# Minibinder design against CdiIo1

The binding site on CdiIo1, a protein from Pseudomonas, mixes oily side chains with polar and charged ones across several helices and loops. A binder has to cover the nonpolar surface without stranding the groups that lose their water in the process. Every structure and binding change described here is a computational prediction, with no experimental observation behind it.

Target sequence: MNSSCQHVLCGLVDFSKKLPDNVVKVKKGMTFFVERSALYSLSILKLLFFVSVNSSAKKIFFCFLVAQKNKFEISSVYEVDLLEINFTEIENRLCALYEKHVLVGEVGRIVAFSDMVSWVLYEEVLEELGVLVMLDETKSVYSNFDFGEFVSREFMMEQADLGLYRKEYVDKLISNY

Starting binder, 66 residues: ETKQELKDLLLDFFGPDAEVYVAENDEGEAAYYVMKKGDIYRLIVPADIDVEDVDLSKIVLIDENR

In silico complex, binder last:
């Protein structure tokens, strides 16, 4: 399992880079931004599960990666079987993993994807920011969901203009994603 | 085929405003998820079942719209 996830992760993410640079290697489709963590949003988790089911995925992987700059190491992987979805159990398990590994500073990046790789979620813990890249084939499902929990480009630009976000960081992020 | 027939059965049972999604394992066992008005239901279907043998009383509400 970890060696399988390692192969997929290296194909999806350039671990020599960090946001706002082009860290996610796949950019065909829509990019959404998440403040804090998507793991705290049941609506986002439901979206990811049904997009995955619709693309004939069988599993979703949540990979918690050790806080290191120049290489990656998997700390733990949580695997969800899409035949056995229990949103309360999944939410509880993700919270427990976050408390166990992320809040103590062991994890610096979180990467999630389905086994069909129809979307990629990449999060940087210290920046409290993530990008969700959804491929065009998922459009029919995500157009039915409420995107109010994602952070809009317009909102980030407004906050940067007010001096509440780092202007150069936001400009580069929007340019790259 | 059988998946489309079962999707149609579930749409007839829940109404045309429902959305049906299917997850299937390599052995042919499937979970049919139905989303209607924010509620999510699940029906587990054994491999190679005939549509006429599907027991709709096994449908379970797995998430309630709040």
């Amino acid at each position: 399992m970890n060696s399988s996830c390692q192969h997929v992760l290296c194909g999806l993410v350039d671990f020599s880079k960090k946001l706002p640079d082009n860290v996610v290697k796949v950019k065909k489709g829509m990019t959404f931004f998440v403040e804090r963590s998507a793991l705290y949003s049941l609506s986002i988790l439901k979206l990811l599960f049904f997009v995955s089911v619709n693309s004939s995925a069988k599993k979703i992987f949540f990979c918690f990666l050790v806080a290191q700059k120049n290489k990656f190491e998997i700390s733990s992987v949580y695997e969800v079987d899409l035949l056995e979805i229990n949103f309360t159990e999944i939410e509880n398990r993700l919270c427990a993993l976050y408390e166990k590994h992320v809040l103590v500073g062991e994890v610096g990046r979180i990467v999630a994807f389905s086994d069909m790789v129809s979307w990629v979620l990449y999060e940087e813990v210290l920046e409290e920011l993530g990008v969700l890249v959804m491929l065009d084939e998922t459009k029919s499902v995500y157009s039915n969901f409420d995107f109010g929990e994602f952070v809009s480009r317009e909102f980030m630009m407004e906050q940067a203009d007010l001096g509440l976000y780092r202007k150069e960081y936001v400009d580069k992020l929007i340019s790259n994603y | 085929e059988t998946k489309q027939e079962l999707k149609d059965l579930l749409l007839d049972f829940f109404g045309p405003d429902a959305e049906v999604y299917v997850a299937e394992n390599d052995e042919g066992e499937a979970a049919y998820y139905v989303m209607k008005k924010g509620d999510i239901y699940r029906l587990i279907v054994p491999a190679d079942i005939d549509v006429e043998d599907v027991d709709l009383s096994k449908i379970v509400l797995i998430d309630e719209n709040r």

The starting binder meets the target mainly with its beta strands. Each round makes replacements in the parent sequence, meaning the best binder so far, and is judged against it.

## Round 1: p.Ile44Arg

The replacement p.Ile44Arg is predicted to strengthen binding. On the binder's third strand, Ile44 only grazes target Leu83, whereas arginine forms a salt bridge with target Glu84. Elsewhere, binder Tyr33 gains a hydrogen bond to the backbone of target Ile85, and binder Met35 settles against target Phe145. A long, positive side chain seems better suited to this acidic spot than a short hydrocarbon. Arg44 enters the parent sequence.

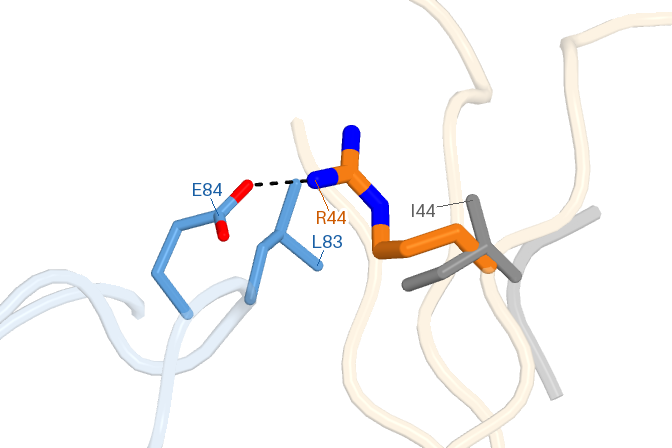
The site of p.Ile44Arg with target Leu83 and Glu84, showing the old side chain in gray, the new one in orange and target residues in blue. Only one of the repeated predictions is pictured each time, with dashes for its possible hydrogen bonds; only those that persist from model to model count as bonds in the text.

## Round 2: p.Glu24Asn and p.Glu29Gln

With p.Glu24Asn and p.Glu29Gln, computed binding goes down. Both trade an acid for a neutral amide. Before and after, position 24 on the first strand lies at the fringe of target Lys58 and Leu83, and position 29 on the second just brushes that leucine. Binder Tyr21 even gains packing against target Val53, so the contacts do not explain the decline. Neither replacement is kept.

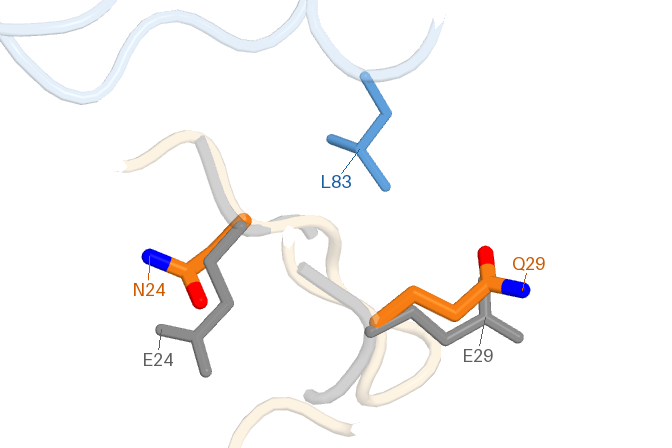
The replacements p.Glu24Asn and p.Glu29Gln beside target Leu83.

## Round 3: p.Ala23Lys and p.Tyr33Phe

Together, p.Ala23Lys and p.Tyr33Phe are predicted to weaken binding greatly, and the variant cannot be placed reliably on the target. In the parent sequence, Ala23 on the first strand fits against target Val53 and Leu82. Tyr33 on the second rests on target Phe50 and Ile85 and hydrogen bonds to the backbone of target Leu82, Leu83 and Ile85.

Lysine would push bulk and charge into a nonpolar spot, while phenylalanine lacks the hydroxyl that lets a tyrosine side chain bond to backbone. Either could be responsible, and both are discarded.

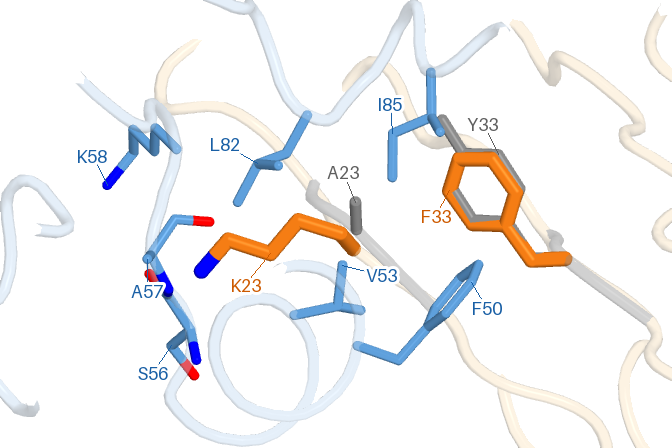
The p.Ala23Lys and p.Tyr33Phe variant laid onto the parent's pose, with target residues including Phe50, Val53, Leu82 and Ile85.

## Round 4: p.Ile62Leu

Predicted binding is reduced by p.Ile62Leu. Ile62, on the fourth strand, makes glancing contact with target Ile85 and Phe87, and leucine keeps only the touch on Ile85. Binder Tyr21 gains packing on target Val53. The contact changes are small, so the cause may lie partly within the binder, since beta-branched isoleucine generally suits a strand better than leucine. Ile62 stays.

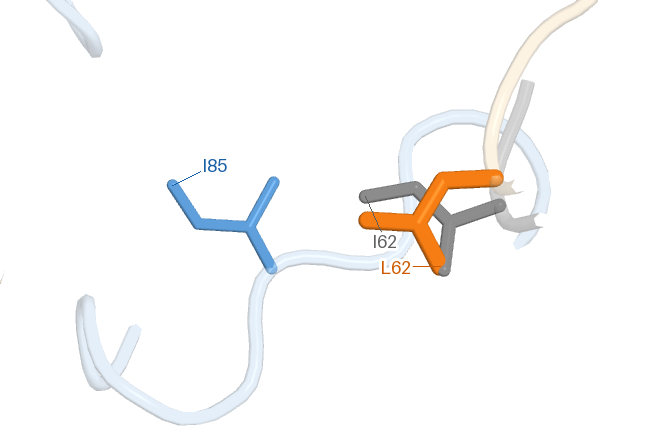
The replacement p.Ile62Leu next to target Ile85.

## Round 5: p.Val22Ile and p.Asn25Ser

The pair p.Val22Ile and p.Asn25Ser is computed to be unfavorable. Both sit on the first strand. Position 22 skims target Val53 with either side chain, and the smaller Ser25 lies against target Leu83 as asparagine does. With the same partners throughout, the contacts offer no clear reason. The parent sequence is retained.

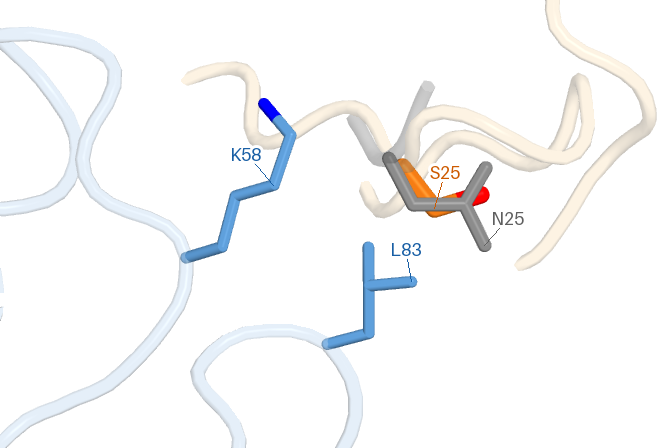
The replacement p.Asn25Ser with target Lys58 and Leu83.

## Round 6: p.Tyr21Trp, p.Asp26Tyr, p.Glu29Asp and p.Ile62Asp

Computed binding drops sharply with p.Tyr21Trp, p.Asp26Tyr, p.Glu29Asp and p.Ile62Asp, leaving no dependable model of the complex. In the parent sequence, Tyr21 on the first strand packs against target Phe50 and Phe145, and the loop residue Asp26 pairs with target Lys58. Binder Glu29 and Ile62 touch the target only lightly.

Tryptophan may be too large for its space, tyrosine cannot form the salt bridge, and Asp62 would bring charge near target Ile85 and Phe87. These possibilities cannot be separated, and the whole set is dropped.

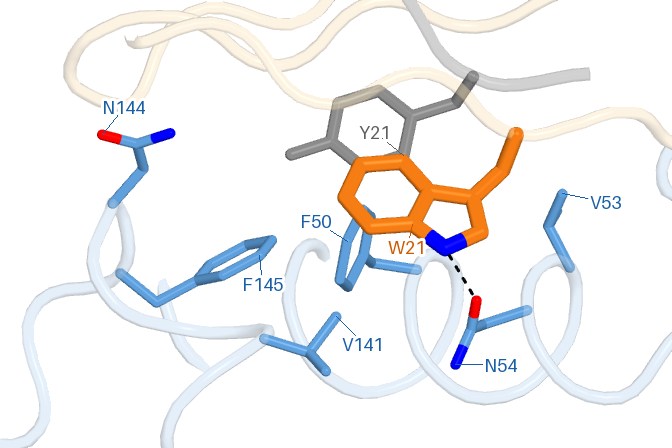
The replacement p.Tyr21Trp among target Phe50, Val53, Asn54, Val141, Asn144 and Phe145.

## Round 7: p.Glu1Ser and p.Asp63Glu

Predicted binding is improved by p.Glu1Ser and p.Asp63Glu. The binder's first residue has no stable contact in either form. On the fourth strand, Asp63 makes a salt bridge with target Lys46, while Glu63 instead packs against target Lys46 and Phe87. Its extra methylene may offer useful nonpolar surface, although the change at the terminus could also contribute. Both replacements are carried forward.

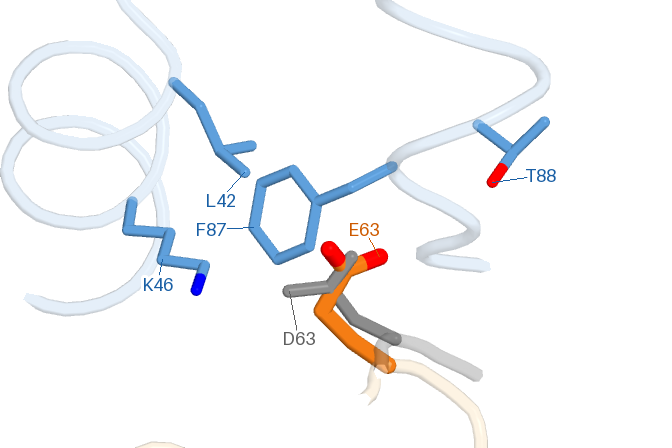
The replacement p.Asp63Glu with target Leu42, Lys46, Phe87 and Thr88.

## Round 8: p.Glu24Met, p.Glu29Pro, p.Arg42Ile and p.Arg44Lys

Combining p.Glu24Met, p.Glu29Pro, p.Arg42Ile and p.Arg44Lys is computed to be highly unfavorable, and the binder's position on the target becomes uncertain. The parent's Glu24 and Glu29 are peripheral. On its third strand, Arg42 skirts target Leu83, Glu84 and Ile85, while Arg44 leans on target Leu83 and pairs with target Glu84.

Isoleucine removes a positive charge near that acid, and lysine has less reach and fewer hydrogen bond donors than arginine. Proline, which lacks a backbone NH, may also disturb the sheet. No single cause can be assigned, and none of these replacements is adopted.

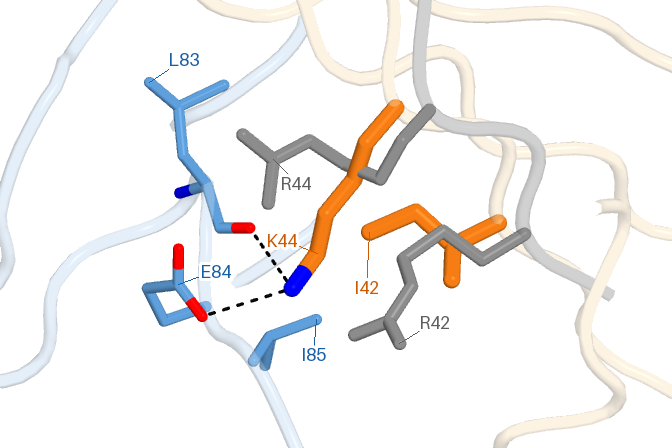
The replacements p.Arg44Lys and p.Arg42Ile beside target Leu83, Glu84 and Ile85.

## Round 9: p.Ser1Glu, p.Met35Asp, p.Glu63Asp and p.Glu64Arg

The set p.Ser1Glu, p.Met35Asp, p.Glu63Asp and p.Glu64Arg is predicted to weaken binding. On the second strand, Met35 packs against target Phe50 and Phe145, and aspartate exchanges this for hydrogen bonds to target Tyr142 and Asn144. Binder Asp63 restores the salt bridge to target Lys46 and still lies against target Phe87. Binder positions 1 and 64 make no lasting contact. Packing is also lost between binder Glu19 and target Asn144, and between binder Ile40 and target Phe87.

The new polar bonds may not repay the lost cover on the aromatic rings, but this variant also undoes round 7, which could itself account for the decline. The parent sequence stands.

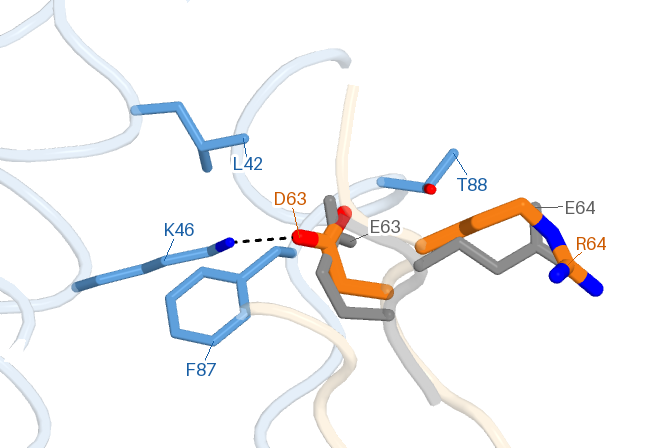
The replacements p.Glu63Asp and p.Glu64Arg, with target Leu42, Lys46, Phe87 and Thr88.

## Round 10: p.Tyr21Val and p.Glu29Val

When p.Tyr21Val and p.Glu29Val are made, computed binding goes down. Binder Tyr21 lies on target Phe50 and hydrogen bonds to target Asn144. Valine packs against target Phe50, Val53 and Asn54 but cannot make that bond, and binder Val29 loses the faint contact with target Leu83.

Nearby, binder Ala23 slips off target Val53, and binder Tyr33 gains packing on target Phe49 but loses its bond to the backbone of target Ile85. These shifts suggest a less well seated sheet, though either replacement could be the cause. Both are set aside.

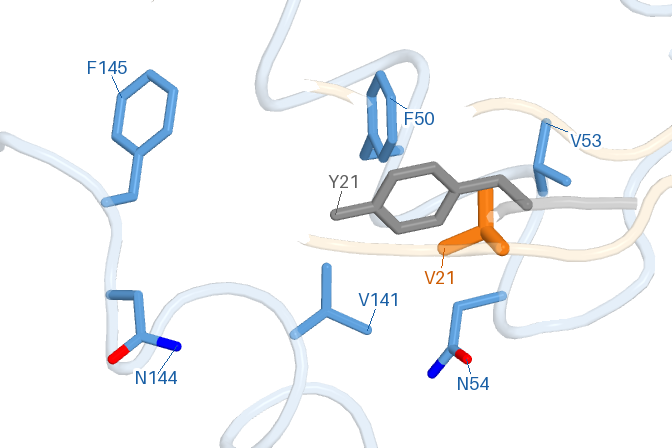
The replacement p.Tyr21Val with target Phe50, Val53, Asn54, Val141, Asn144 and Phe145.

## Round 11: p.Glu29Met

On its own, p.Glu29Met greatly reduces predicted binding. Glutamate and methionine alike only graze target Leu83, so the contacts leave this unexplained. Every variant so far that alters binder Glu29 is computed to be unfavorable, including one with aspartate, but only this round isolates the position. Glu29 remains.

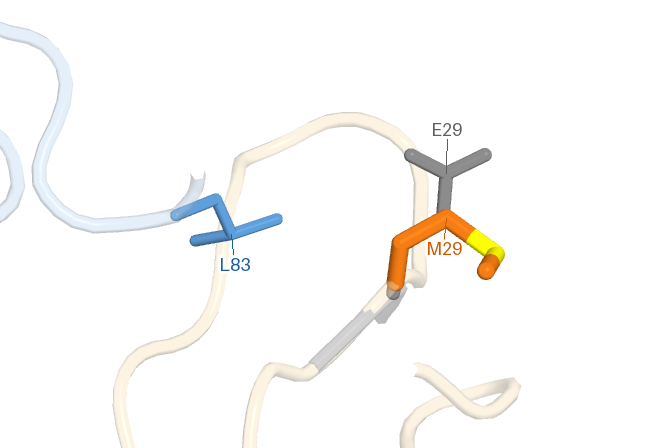
The replacement p.Glu29Met near target Leu83.

## Round 12: p.Glu64Arg

Made alone, p.Glu64Arg is computed to be favorable. This loop position near the binder's C-terminus has no persistent target contact with either residue. The charge reversal might act through longer-range electrostatics or the shape of the tail, but the contacts cannot say. The same replacement appears in round 9, which suggests that its companions cause the decline there. Arg64 joins the parent sequence.

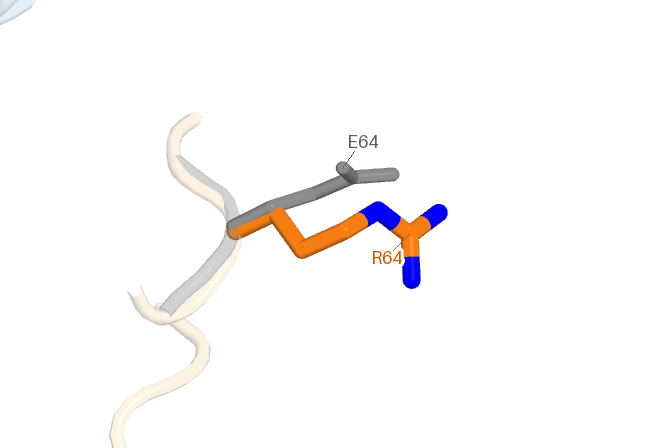
The replacement p.Glu64Arg, with no target residue close enough to be drawn.

## Round 13: p.Lys7Ile, p.Glu24Trp, p.Val45Ala and p.Val60Glu

Computed binding goes up with p.Lys7Ile, p.Glu24Trp, p.Val45Ala and p.Val60Glu. Position 7 in the binder's helix and positions 45 and 60 on its third and fourth strands have no regular contact before or after. Binder Glu24 only brushes target Lys58 and Leu83, whereas the broad ring of Trp24 packs against target Ser56. Binder Arg44 also gains a hydrogen bond to the backbone of target Leu83.

The added surface at the edge of the interface is a plausible contributor, but the other replacements could act through the binder's fold. All four are carried forward.

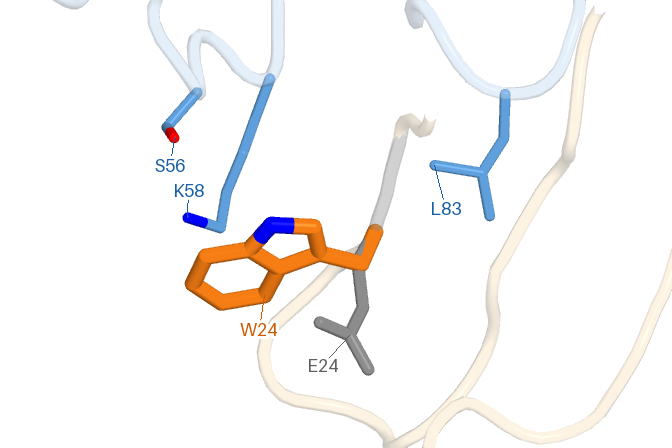
The replacement p.Glu24Trp with target Ser56, Lys58 and Leu83.

## Round 14: p.Ala31Gly

The replacement p.Ala31Gly is predicted to weaken binding substantially. The methyl group of Ala31, on the second strand, sits against target Leu83, which glycine scarcely reaches. Binder Arg44 loses its bond to that leucine's backbone, and binder Tyr21 loses both its packing on target Val141 and its bond to target Asn144. Binder Glu63 gains packing on target Phe87.

Removing the methyl probably leaves a gap and loosens the strand, which would explain losses so far from the replacement. Ala31 is kept.

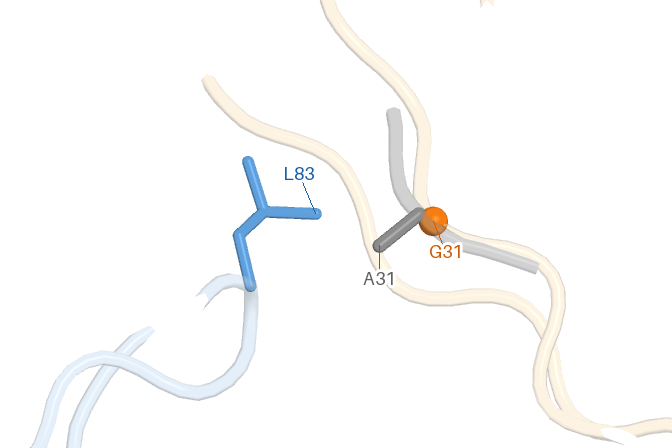
The replacement p.Ala31Gly beside target Leu83.

## Round 15: p.Tyr21His and p.Arg66Glu

With p.Tyr21His and p.Arg66Glu, predicted binding is much reduced. The parent's Tyr21 packs among target Phe50, Val53, Asn54, Val141 and Phe145 and hydrogen bonds to target Asn144. The smaller histidine keeps only the packing on Phe50 and bonds to Asn54 instead.

At the binder's C-terminus, Arg66 lies along target Leu42 and forms a salt bridge with target Glu91. Glutamate loses both contacts, as might be expected of an acid facing another acid. Binder Glu63 gains packing on target Lys46 and Phe87 and a salt bridge to the lysine, apparently too little to compensate. Either replacement could drive the decline, and neither is retained.

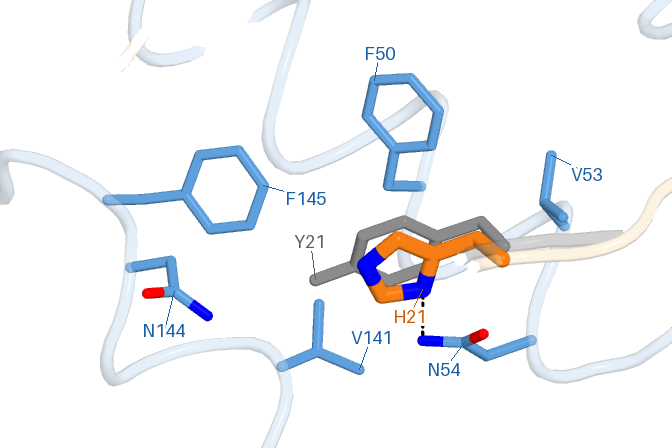
The replacement p.Tyr21His among target Phe50, Val53, Asn54, Val141, Asn144 and Phe145.

## Round 16: p.Tyr21Phe

Computed binding goes down with p.Tyr21Phe, which removes only a hydroxyl. The ring still packs against target Phe50, Val53 and Phe145, but the hydrogen bond to target Asn144 disappears, along with the packing on target Asn54 and Val141. Binder Glu63 gains packing on target Phe87.

The position appears to need a ring of this size with a polar tip. That reading also fits the tryptophan, valine and histidine variants, although each of those carries other replacements. Tyr21 stays.

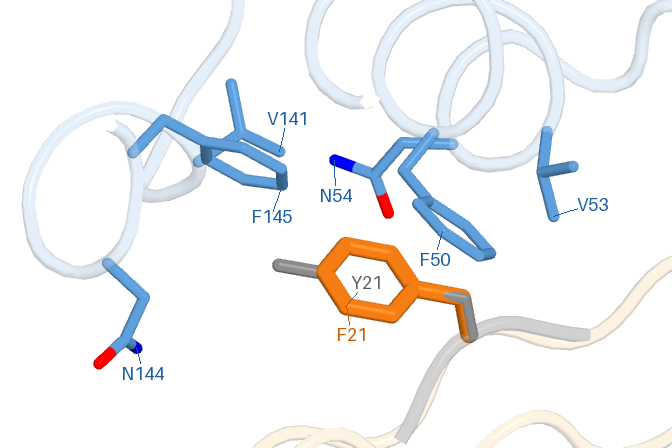
The replacement p.Tyr21Phe with target Phe50, Val53, Asn54, Val141, Asn144 and Phe145.

## The resulting design

The best design overall comes from round 13. It differs from the start by p.Glu1Ser, p.Lys7Ile, p.Glu24Trp, p.Ile44Arg, p.Val45Ala, p.Val60Glu, p.Asp63Glu and p.Glu64Arg. Its predicted binding is greatly improved over the starting binder's, and its interface is modelled with confidence.

Final sequence: STKQELIDLLLDFFGPDAEVYVAWNDEGEAAYYVMKKGDIYRLRAPADIDVEDVDLSKIELIERNR

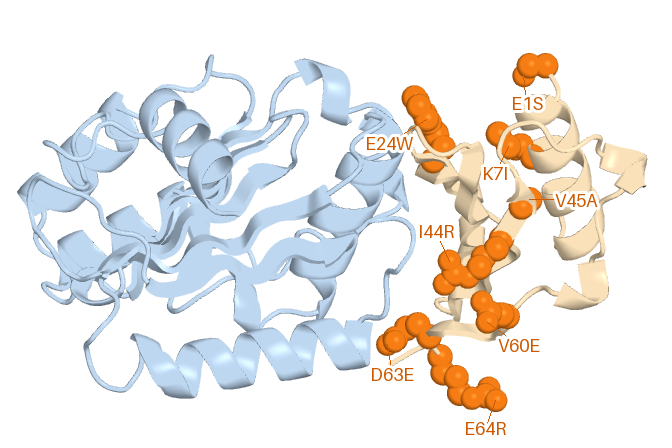
The whole final complex, with the target in pale blue, the binder in pale orange and side chains that differ from the start as orange spheres.

## What CdiIo1 wants from a binder

The predictions favor nonpolar cover over target Phe50, Val53, Phe87 and Phe145, supplied by binder Tyr21, Ala23, Tyr33, Met35 and Ile40. Tyrosine is preferred at position 21, where it also hydrogen bonds to target Asn144 alongside binder Glu19.

Along the target loop from Leu82 to Ile85, they favor close packing combined with backbone hydrogen bonds. Binder Asn25 and Ala31 lie against target Leu83, while binder Tyr33, Arg42 and Arg44 bond to the loop's backbone. Arginine suits the positions facing the target's acids, with binder Arg44 pairing with Glu84 and binder Arg66 with Glu91. Binder Trp24 extends the interface to target Ser56, though its benefit is not isolated. Binder Glu29, Ile62 and Arg64 are each preferred over the alternative tested alone, despite little or no direct contact.

The clearest changes to avoid, by prediction, are glycine at binder position 31, methionine at 29, phenylalanine at 21 and leucine at 62. Combined replacements give more tentative warnings against putting charge at binder positions 23 or 35, removing the hydroxyl of Tyr33, or giving up the arginines at 42, 44 and 66.